The most distinctive residue of this site is its only methionine, a flexible nonpolar side chain set among leucines and phenylalanines, with glutamates close by. It belongs to the sulfhydryl light chain from Autobranchia, a light chain of molluscan myosin; the sequence below may be one domain of it. No experimental measurements are used here: structures and binding effects alike are computational predictions.

Target: MTKLSANQIDELKEAFVIFDRDNDNKINMQELATVMRSIGFSPTQADLQAIQQEYGNRLLDINEVQNVISRRAPPPETEDSVRDAFRIFDKDGTGYVSASELRHVLTHLGEKLSDEEVDEMIREADITGDGQVNYDHFVNILCSAR
Starting binder, 90 residues: SEEEFFKYFGEDFSEEERKEYIKFADILARAFVRRLLYKLGPQLLVAKDLEEMERIIKRIVELGKRFGPEAKDQAELHLKRAARKYEEAQ

In silico complex, binder last:
Amino acid sequence: MTKLSANQIDELKEAFVIFDRDNDNKINMQELATVMRSIGFSPTQADLQAIQQEYGNRLLDINEVQNVISRRAPPPETEDSVRDAFRIFDKDGTGYVSASELRHVLTHLGEKLSDEEVDEMIREADITGDGQVNYDHFVNILCSAR
Amino acid sequence: SEEEFFKYFGEDFSEEERKEYIKFADILARAFVRRLLYKLGPQLLVAKDLEEMERIIKRIVELGKRFGPEAKDQAELHLKRAARKYEEAQ
């Protein structure tokens, strides 16, 4: 399943403390889902049900949470899934997407971002002189460090 | 609009193709939002005054409301982290 990086483990430990309502170093299943989502995982209901079956009504400490995430959580929206999404808009398979086309997509399809939100993110991308985005590098930025 | 997007490319897209494009646009949008929240969280921790803090909080809250449960829980993490740091500084 998912192997957690050192940065992900540190972020998990921080989130665990923040969502531990009773400050007793244990969390319940609802808090577990919140912790997972807060650091970028997207558990399905089936994932949560499997964890619920394993632990019942037991509370989980940090070591149990790390173990459960490693074994049962789907990977976060991974570099691969984001790269595949960019690939859909790279019809010629060049490894690049026009910044203007990317802005058009993100402001007009789906859960539309504002122009300002898209511009803020595109400013982090390596843009060529003709306005092309190397999305392999951009995927690393979008998915790194969180 | 979505209809304007698909007309703009000048190609006939099947209903299945349009759904697929929207699906992948949403994947990109979620990645952008996650990164935006990740940037805003630390900015909130070092905001220079209450006016800047309020502006950043409003952005975090709005992103959390607009983009699903992952964005909501990520926004809550950043807000709670900032609240704890503020209280520790008192």
């Amino acid at each position: 399943m998912t192997k957690l990086s050192a940065n992900q483990i540190d972020e998990l430990k921080e989130a665990f403390v923040i969502f531990d309502r009773d400050n007793d170093n244990k969390i319940n299943m609802q808090e577990l889902a919140t912790v997972m989502r807060s650091i970028g995982f997207s558990p399905t209901q089936a994932d949560l049900q499997a964890i619920q079956q394993e632990y019942g009504n037991r509370l989980l400490d940090i070591n149990e949470v790390q173990n459960v995430i490693s074994r049962r959580a789907p990977p976060p929206e991974t570099e691969d899934s984001v790269r595949d999404a960019f690939r859909i808009f790279d019809k010629d398979g060049t490894g690049y997407v026009s910044a203007s086309e990317l802005r058009h997509v993100l402001t007009h399809l789906g859960e539309k971002l504002s122009d300002e939100e898209v511009d803020e993110m595109i400013r982090e991308a390596d843009i060529t002189g003709d306005g092309q985005v190397n999305y392999d590098h951009f995927v690393n930025i979008l998915c790194s460090a969180r | 609009s979505e209809e304007e997007f698909f007309k703009y490319f000048g190609e006939d897209f099947s209903e299945e193709e349009r759904k697929e494009y929207i699906k992948f646009a949403d994947i990109l949008a979620r990645a952008f939002v996650r990164r935006l929240l990740y940037k805003l969280g630390p900015q909130l921790l070092v905001a220079k005054d209450l006016e800047e803090m309020e502006r950043i909080i409003k952005r975090i809250v709005e992103l959390g409301k607009r983009f699903g449960p992952e964005a909501k829980d990520q926004a809550e993490l950043h807000l709670k982290r900032a609240a704890r740091k503020y209280e520790e500084a008192q």

The methionine is M121 of the target. In the starting model, the binder's helix 2 runs through the middle of the interface, with F32, R35 and L36 all touching M121. Helix 1 lies near target H104 and L109, helix 3 faces target E111, E117 and E120, and helix 4 meets target F19 and R37. Each variant below is built on the parent, the best design so far, and replaces it only if it is superior by the score.

The first variant carries R30→L, E62→K and R66→K. In the parent, R30 (helix 2) forms a salt bridge with target E77, R66 (helix 3) forms one with target E117, and E62 (helix 3) has no steady contact. The variant is level with the parent in silico, so the parent stays. L30 loses its contact, K62 takes over the salt bridge with E117, and K66 hydrogen-bonds to the backbone of target K112 and rests on L113. Probably the tie reflects positive charge still meeting E117.

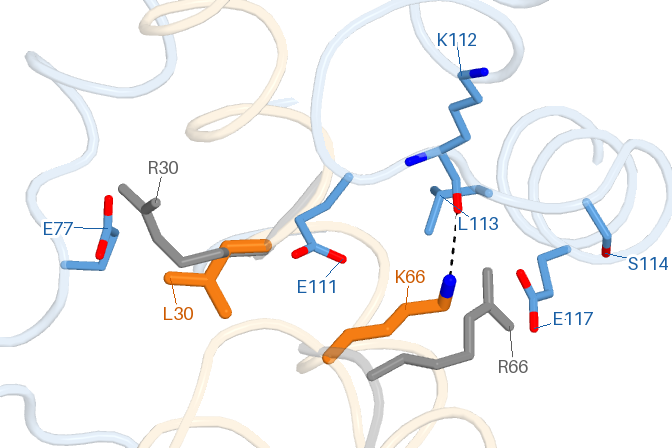
Binder edits R66→K and R30→L, old side chains gray and new ones orange, with target residues including E77, E111 and E117 in blue. The close-ups each come from a single predicted structure, whose polar contacts are dashed; the text follows the consensus of the predictions, so the two can differ.

The next variant combines F24→I, K39→R and R84→I. F24 (helix 2) lies against target A85 and I88, K39 (helix 2) bridges target E120 and E124, and R84 (helix 4) only grazes V17 and I18. In silico, nothing separates variant and parent. I24 keeps A85 and I88 and adds F89; R39 holds E124 but not E120; I84 just brushes I18. At 24 and 39 the edits swap like for like, which may be why little changes.

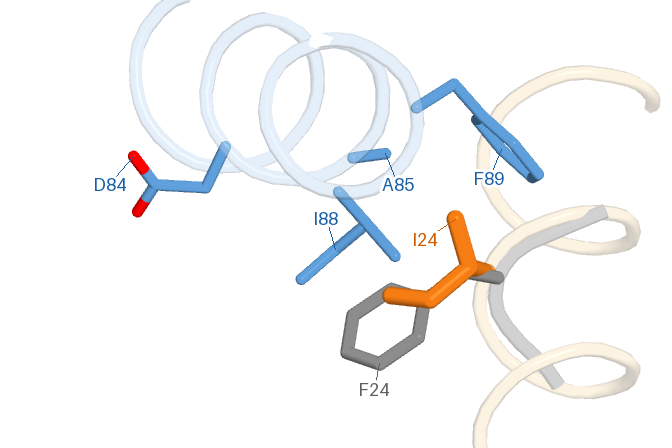
Edit F24→I beside target residues D84, A85, I88 and F89.

F9→A, R66→V and F67→Y come together next. F9 (helix 1) has a slight contact with target E101, R66 pairs with E117, and F67 (helix 3) rests on E111 and L113. The score again shows no difference. A9 touches nothing steadily, V66 gives up the salt bridge for a glancing contact with E111, and Y67 keeps both of its neighbors, as one aromatic ring replacing another plausibly would. The contacts do not show why losing the charge pair costs so little.

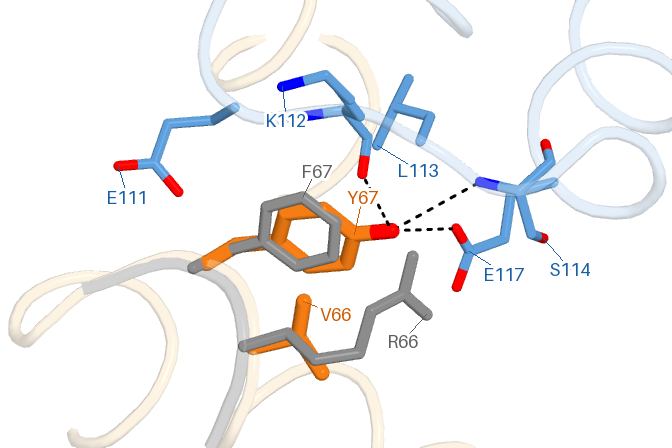
Edits F67→Y and R66→V near target residues E111, L113 and E117.

Another variant has S1→E, F5→H and F9→Q. F5 (helix 1) sits on target H104, V105 and L109, S1 brushes H108 from the N-terminal loop, and F9 is still the slight neighbor of E101. The variant neither outperforms nor underperforms the parent in silico. E1 and H5 have no steady contact, and Q9 only skims K91. Elsewhere, Y8 gains F89 and I22 gains L109, nonpolar contacts that may offset the loss at 5.

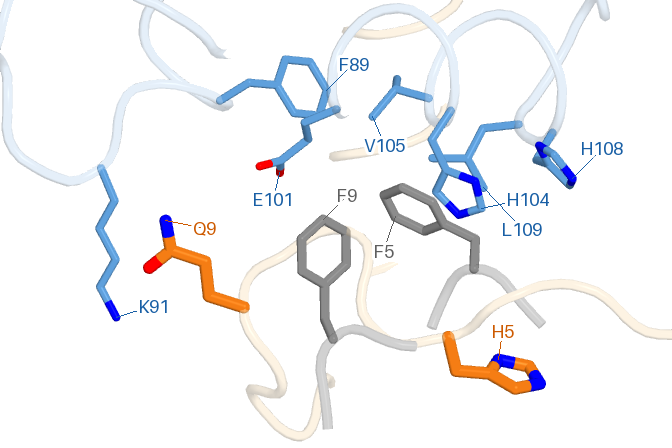
Edits F5→H and F9→Q among target residues H104, V105, H108 and L109.

L28→F, F67→L and D73→S follow. L28 (helix 2) touches target A85, F86 and F89; F67 rests on E111 and L113; D73 (helix 4) contacts T34, R37 and S38, with a salt bridge to R37. By the score, the variant matches the parent. F28 meets F86, L102, L106, M121, F138 and L142. L67 keeps only L113, and S73 keeps its three neighbors without the salt bridge. Extra nonpolar contact at 28 may balance what is lost elsewhere.

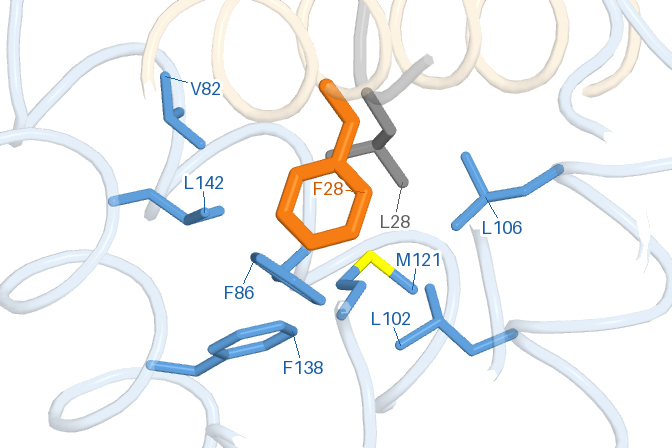
Edit L28→F with target residues F86, L106, M121, F138 and L142.

The edits F9→K, R34→K and Y38→R all add or keep positive charge. F9 grazes E101, R34 (helix 2) grazes G40 and C143, and Y38 (helix 2) lies against target A145. The result is another tie in silico. K9 forms a salt bridge with E101, K34 still skims G40, and R38 pairs with target E11 while staying on A145 and hydrogen-bonding to its backbone. The charges suit these glutamates, though perhaps the cost of shedding water cancels the benefit.

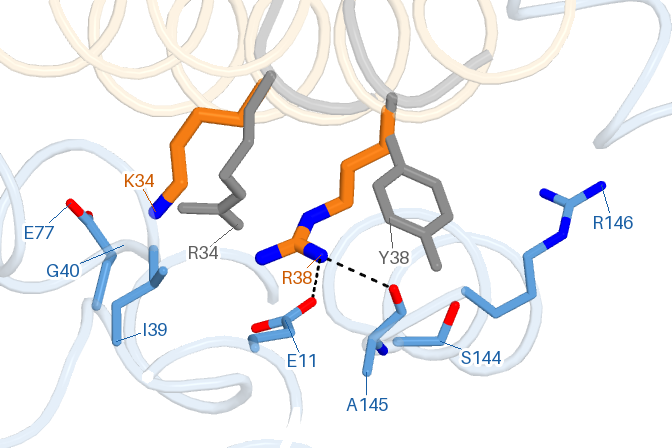
Edits Y38→R and R34→K near target residues E11, G40, A145 and R146.

R30→Q, E62→D and D73→Q make up the next variant. R30 pairs with E77, E62 has no steady contact, and D73 pairs with R37 while touching T34 and S38. The variant scores on a par with the parent. Q30 hydrogen-bonds to target E111, D62 comes close to the like charge of E117, and Q73 keeps R37 and S38 but loses T34. The new polar contact at 30 may make up for part of the lost charge pairing.

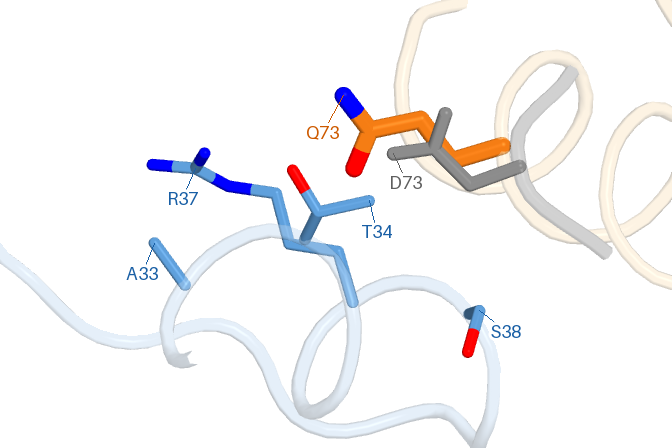
Edit D73→Q beside target residues T34, R37 and S38.

Next, F24→I returns with R35→W and L77→S. F24 covers A85 and I88. R35 (helix 2) touches M121, I141 and L142 and pairs with E124; L77 (helix 4) sits on A15, I18, F19 and S38. The variant underperforms the parent in silico and is set aside. I24 again gains F89, but W35 loses M121 and the salt bridge, and S77 keeps only F19. Lost charge pairing at 35 and lost nonpolar surface at 77 are both plausible causes, and the variant cannot separate them.

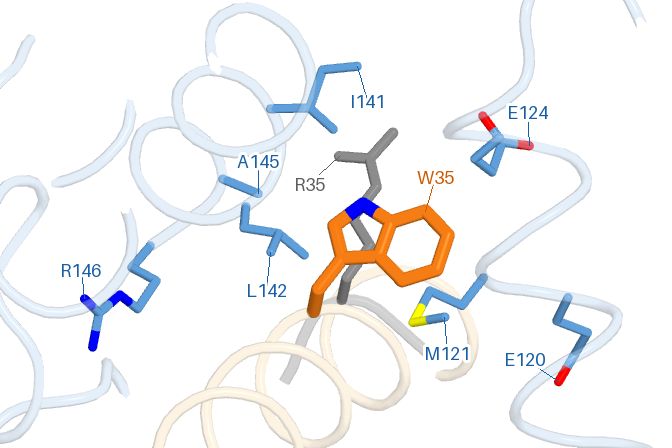
Edit R35→W near target residues M121, E124, I141 and L142.

Y8→H, Y38→E and K39→R are tried together. Y8 (helix 1) rests on H104, Y38 on A145, and K39 pairs with E120 and E124. The score puts the variant level with the parent. H8 keeps H104, E38 has only a faint contact with target R146, and R39 keeps both salt bridges. Preserved charge at 39 fits the tie.

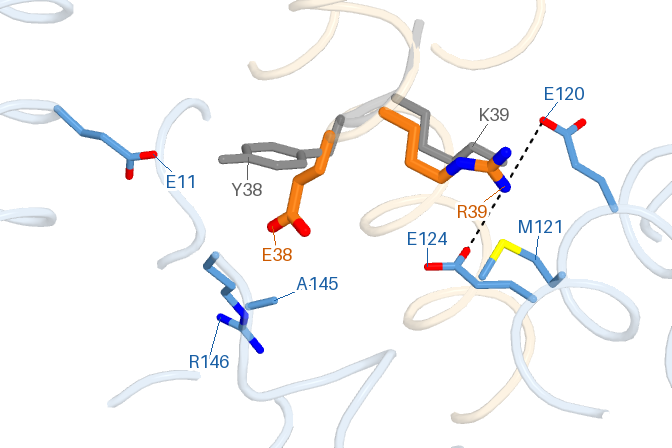
Edits K39→R and Y38→E with target residues E120, E124, A145 and R146.

A further variant has Y8→F, I22→K and R30→H. Y8 sits on H104, I22 (helix 2) lightly touches L109 and G110, and R30 pairs with E77. No difference appears in silico. F8 and K22 keep their old neighbors, while H30 leaves E77 to rest on E111 and hydrogen-bond to it. One acidic partner replacing another may explain the balance.

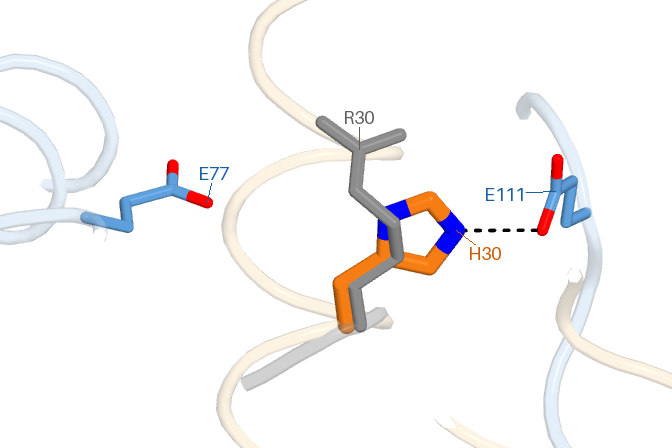
Edit R30→H between target residues E77 and E111.

Y8→E, F9→Y and F32→H change three aromatic positions. Y8 touches H104, F9 grazes E101, and F32 (helix 2) is buried against target L106, L113, V118, M121, F138 and L142. The variant is neither superior nor inferior by the score. E8 just skims H104, and Y9 now rests on it. H32 keeps only M121 and hydrogen-bonds to the backbone of E117. A more polar ring would be expected to cost something here; the contacts do not explain the tie.

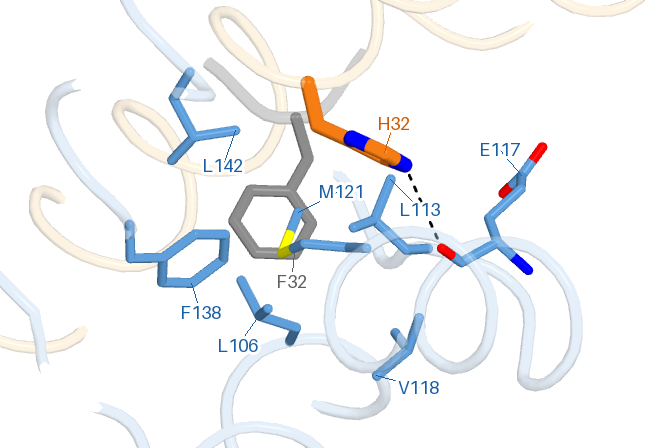
Edit F32→H among target residues L106, L113, M121, F138 and L142.

Y21→W, Y38→R and E54→G come next. Y21 (helix 2) lies on I88 and F89, Y38 on A145, and E54 (helix 3) has no steady contact. The parent holds, since the two tie in silico. W21 keeps its neighbors and adds L109, R38 pairs with E11 and hydrogen-bonds to the backbone of A145, and G54 remains without contact. A larger aromatic ring seems to suit the nonpolar patch without improving the score.

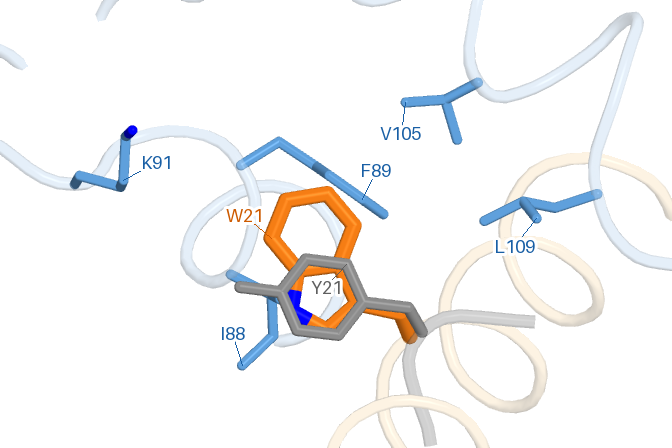
Edit Y21→W with target residues I88, F89, V105 and L109.

The next edits are D26→K, D73→H and R84→F. D26 (helix 2) hydrogen-bonds to the backbone of E111 while lying close to that residue's like charge; D73 pairs with R37; R84 grazes V17 and I18. Variant and parent score alike. K26 rests on G110, H73 keeps T34, R37 and S38 without the salt bridge, and F84 has no steady contact. Relief from the like charge at 26 may balance the lost hydrogen bond.

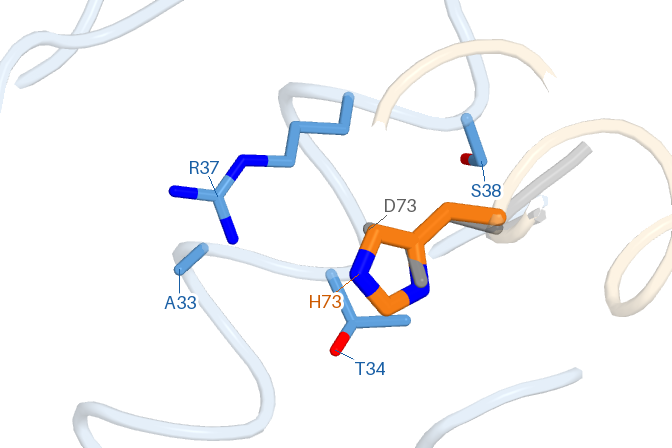
Edit D73→H beside target residues T34, R37 and S38.

F5→Y, Y8→W and Y21→R are combined next. F5 covers H104, V105 and L109, Y8 touches H104, and Y21 touches I88 and F89. The score shows no change. Y5 and R21 keep their contacts, and W8 adds E101. Aromatic replacing aromatic at 5 and 8 probably preserves the fit.

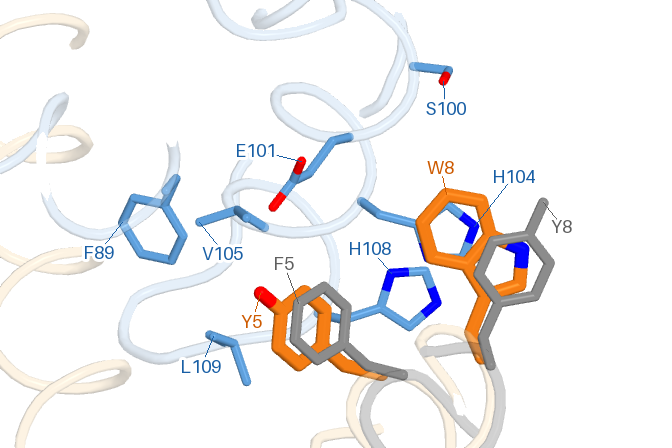
Edits F5→Y and Y8→W near target residues E101, H104, V105 and L109.

In I27→L, R30→H and F67→H, I27 (helix 2) starts on E77, V82 and A85, R30 pairs with E77, and F67 rests on E111 and L113. This variant outperforms the parent in silico and becomes the new parent. L27 adds S81, and H30 has only slight contact with E77 and E111. H67 hydrogen-bonds to E111 and E117 and lies against both, as well as L113. Polar contact with two acids is a plausible source of the gain, but the three edits arrive together.

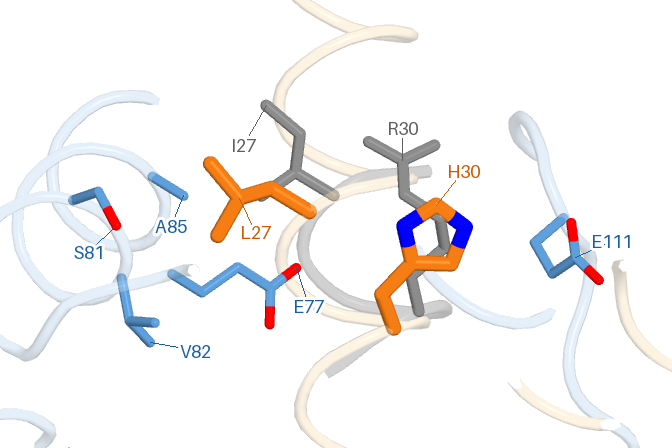
Edits I27→L and R30→H with target residues E77, S81, V82 and E111.

On this parent, Y21→W, D26→N and A29→T are tried. Y21 sits on I88 and F89, D26 touches G110 and hydrogen-bonds to the backbone of E111, and A29 (helix 2) touches E111 and L113. The variant draws level with the parent, which stays. W21 keeps F89 and exchanges I88 for V105, N26 keeps the hydrogen bond, and T29 keeps L113. The edits are modest in size and polarity, which fits the small effect.

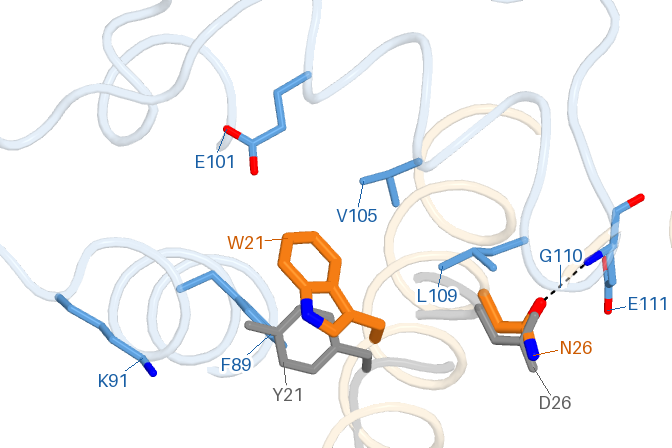
Edits Y21→W and D26→N near target residues F89, V105, G110 and E111.

A31→P, Y38→R and H67→F follow. A31 (helix 2) grazes E77, V82 and L142, Y38 rests on R146, and H67 hydrogen-bonds to E111 and E117. By the score the variant is inferior, and the parent stays. P31 still skims E77 and L142, R38 pairs with E11 while touching R146, and F67 loses both hydrogen bonds. That loss, or the strain proline usually puts on a helix, could be responsible.

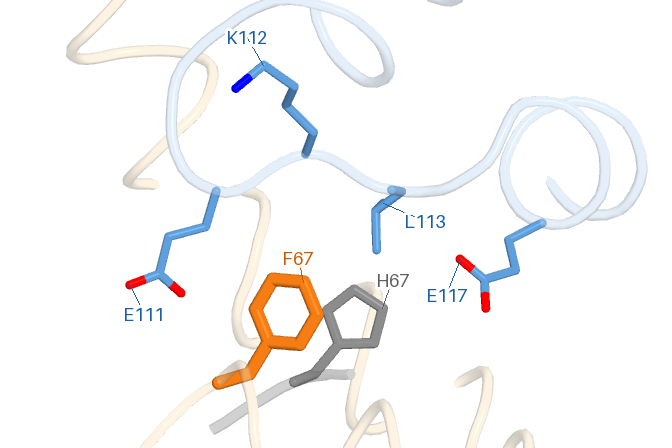
Edit H67→F with target residues E111, L113 and E117.

Next come F24→A, L27→I and Y38→K. F24 lies on A85 and I88, L27 on E77, S81, V82 and A85, and Y38 on R146. The variant is superior by the score and becomes the parent. A24 touches A85, I88 and F89, I27 drops only S81, and K38 pairs with E11. The small nonpolar residue at 24 and the new charge pair both suit their surroundings, but R38 makes the same pair in earlier variants without a gain, so the credit stays shared.

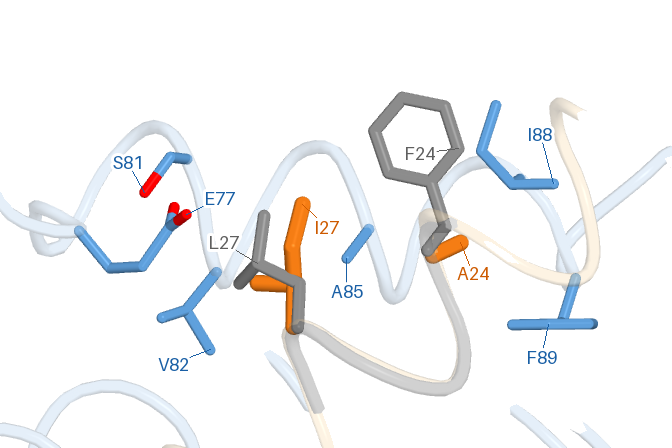
Edits L27→I and F24→A beside target residues E77, V82, A85, I88 and F89.

A24→D, L36→K and R66→M are applied to that parent. A24 touches A85, I88 and F89, L36 (helix 2) touches E117, E120 and M121, and R66 pairs with E117. The variant underperforms in silico, leaving the parent in place. D24 has the same neighbors, K36 pairs with E120 but leaves M121, and M66 has no steady contact. A charge among nonpolar residues at 24 and the lost nonpolar contact at 36 are likely contributors.

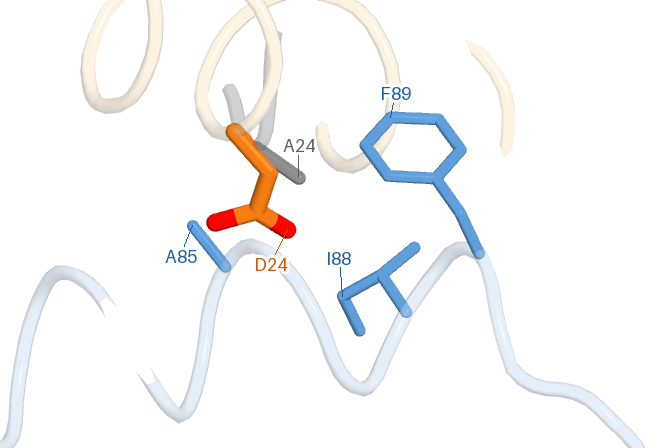
Edit A24→D with target residues A85, I88 and F89.

The overall best is therefore the variant with F24→A, L27→I and Y38→K. It differs from the start by F24→A, R30→H, Y38→K and F67→H, with I27 back in its original form, and it outperforms the start in silico.

Final binder: SEEEFFKYFGEDFSEEERKEYIKAADILAHAFVRRLLKKLGPQLLVAKDLEEMERIIKRIVELGKRHGPEAKDQAELHLKRAARKYEEAQ

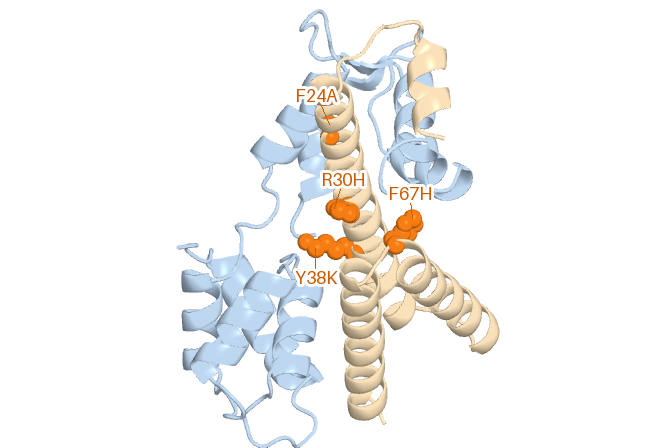
The whole final complex, target pale blue and binder pale orange, with the side chains that differ from the start as orange spheres.

What the predictions favor is a mostly nonpolar helix 2 edged with charge. Positions 24, 27, 28 and 36 face the target's A85, F86, F89 and M121 region. Small or branched nonpolar side chains do well at 24 and 27, phenylalanine is tolerated at 28, and leucine is the safer choice at 36. F32 has the broadest nonpolar contact, although histidine ties there in one combination. Arginine at 35 joins nonpolar contact to a salt bridge with E124, and lysine or arginine at 39 serves the same acidic edge. On helix 3, histidine at 67 can hydrogen-bond to E111 and E117; it appears in the better designs, but never in isolation. On helix 4, leucine at 77 covers F19 and its neighbors. Positions 8, 9 and 73 accept varied side chains with no predicted change, so contacts there are a weak guide. The combinations to avoid pair an acid at 24 with lysine at 36, tryptophan at 35 with serine at 77, or proline at 31 with loss of histidine at 67. In each, the blame remains shared.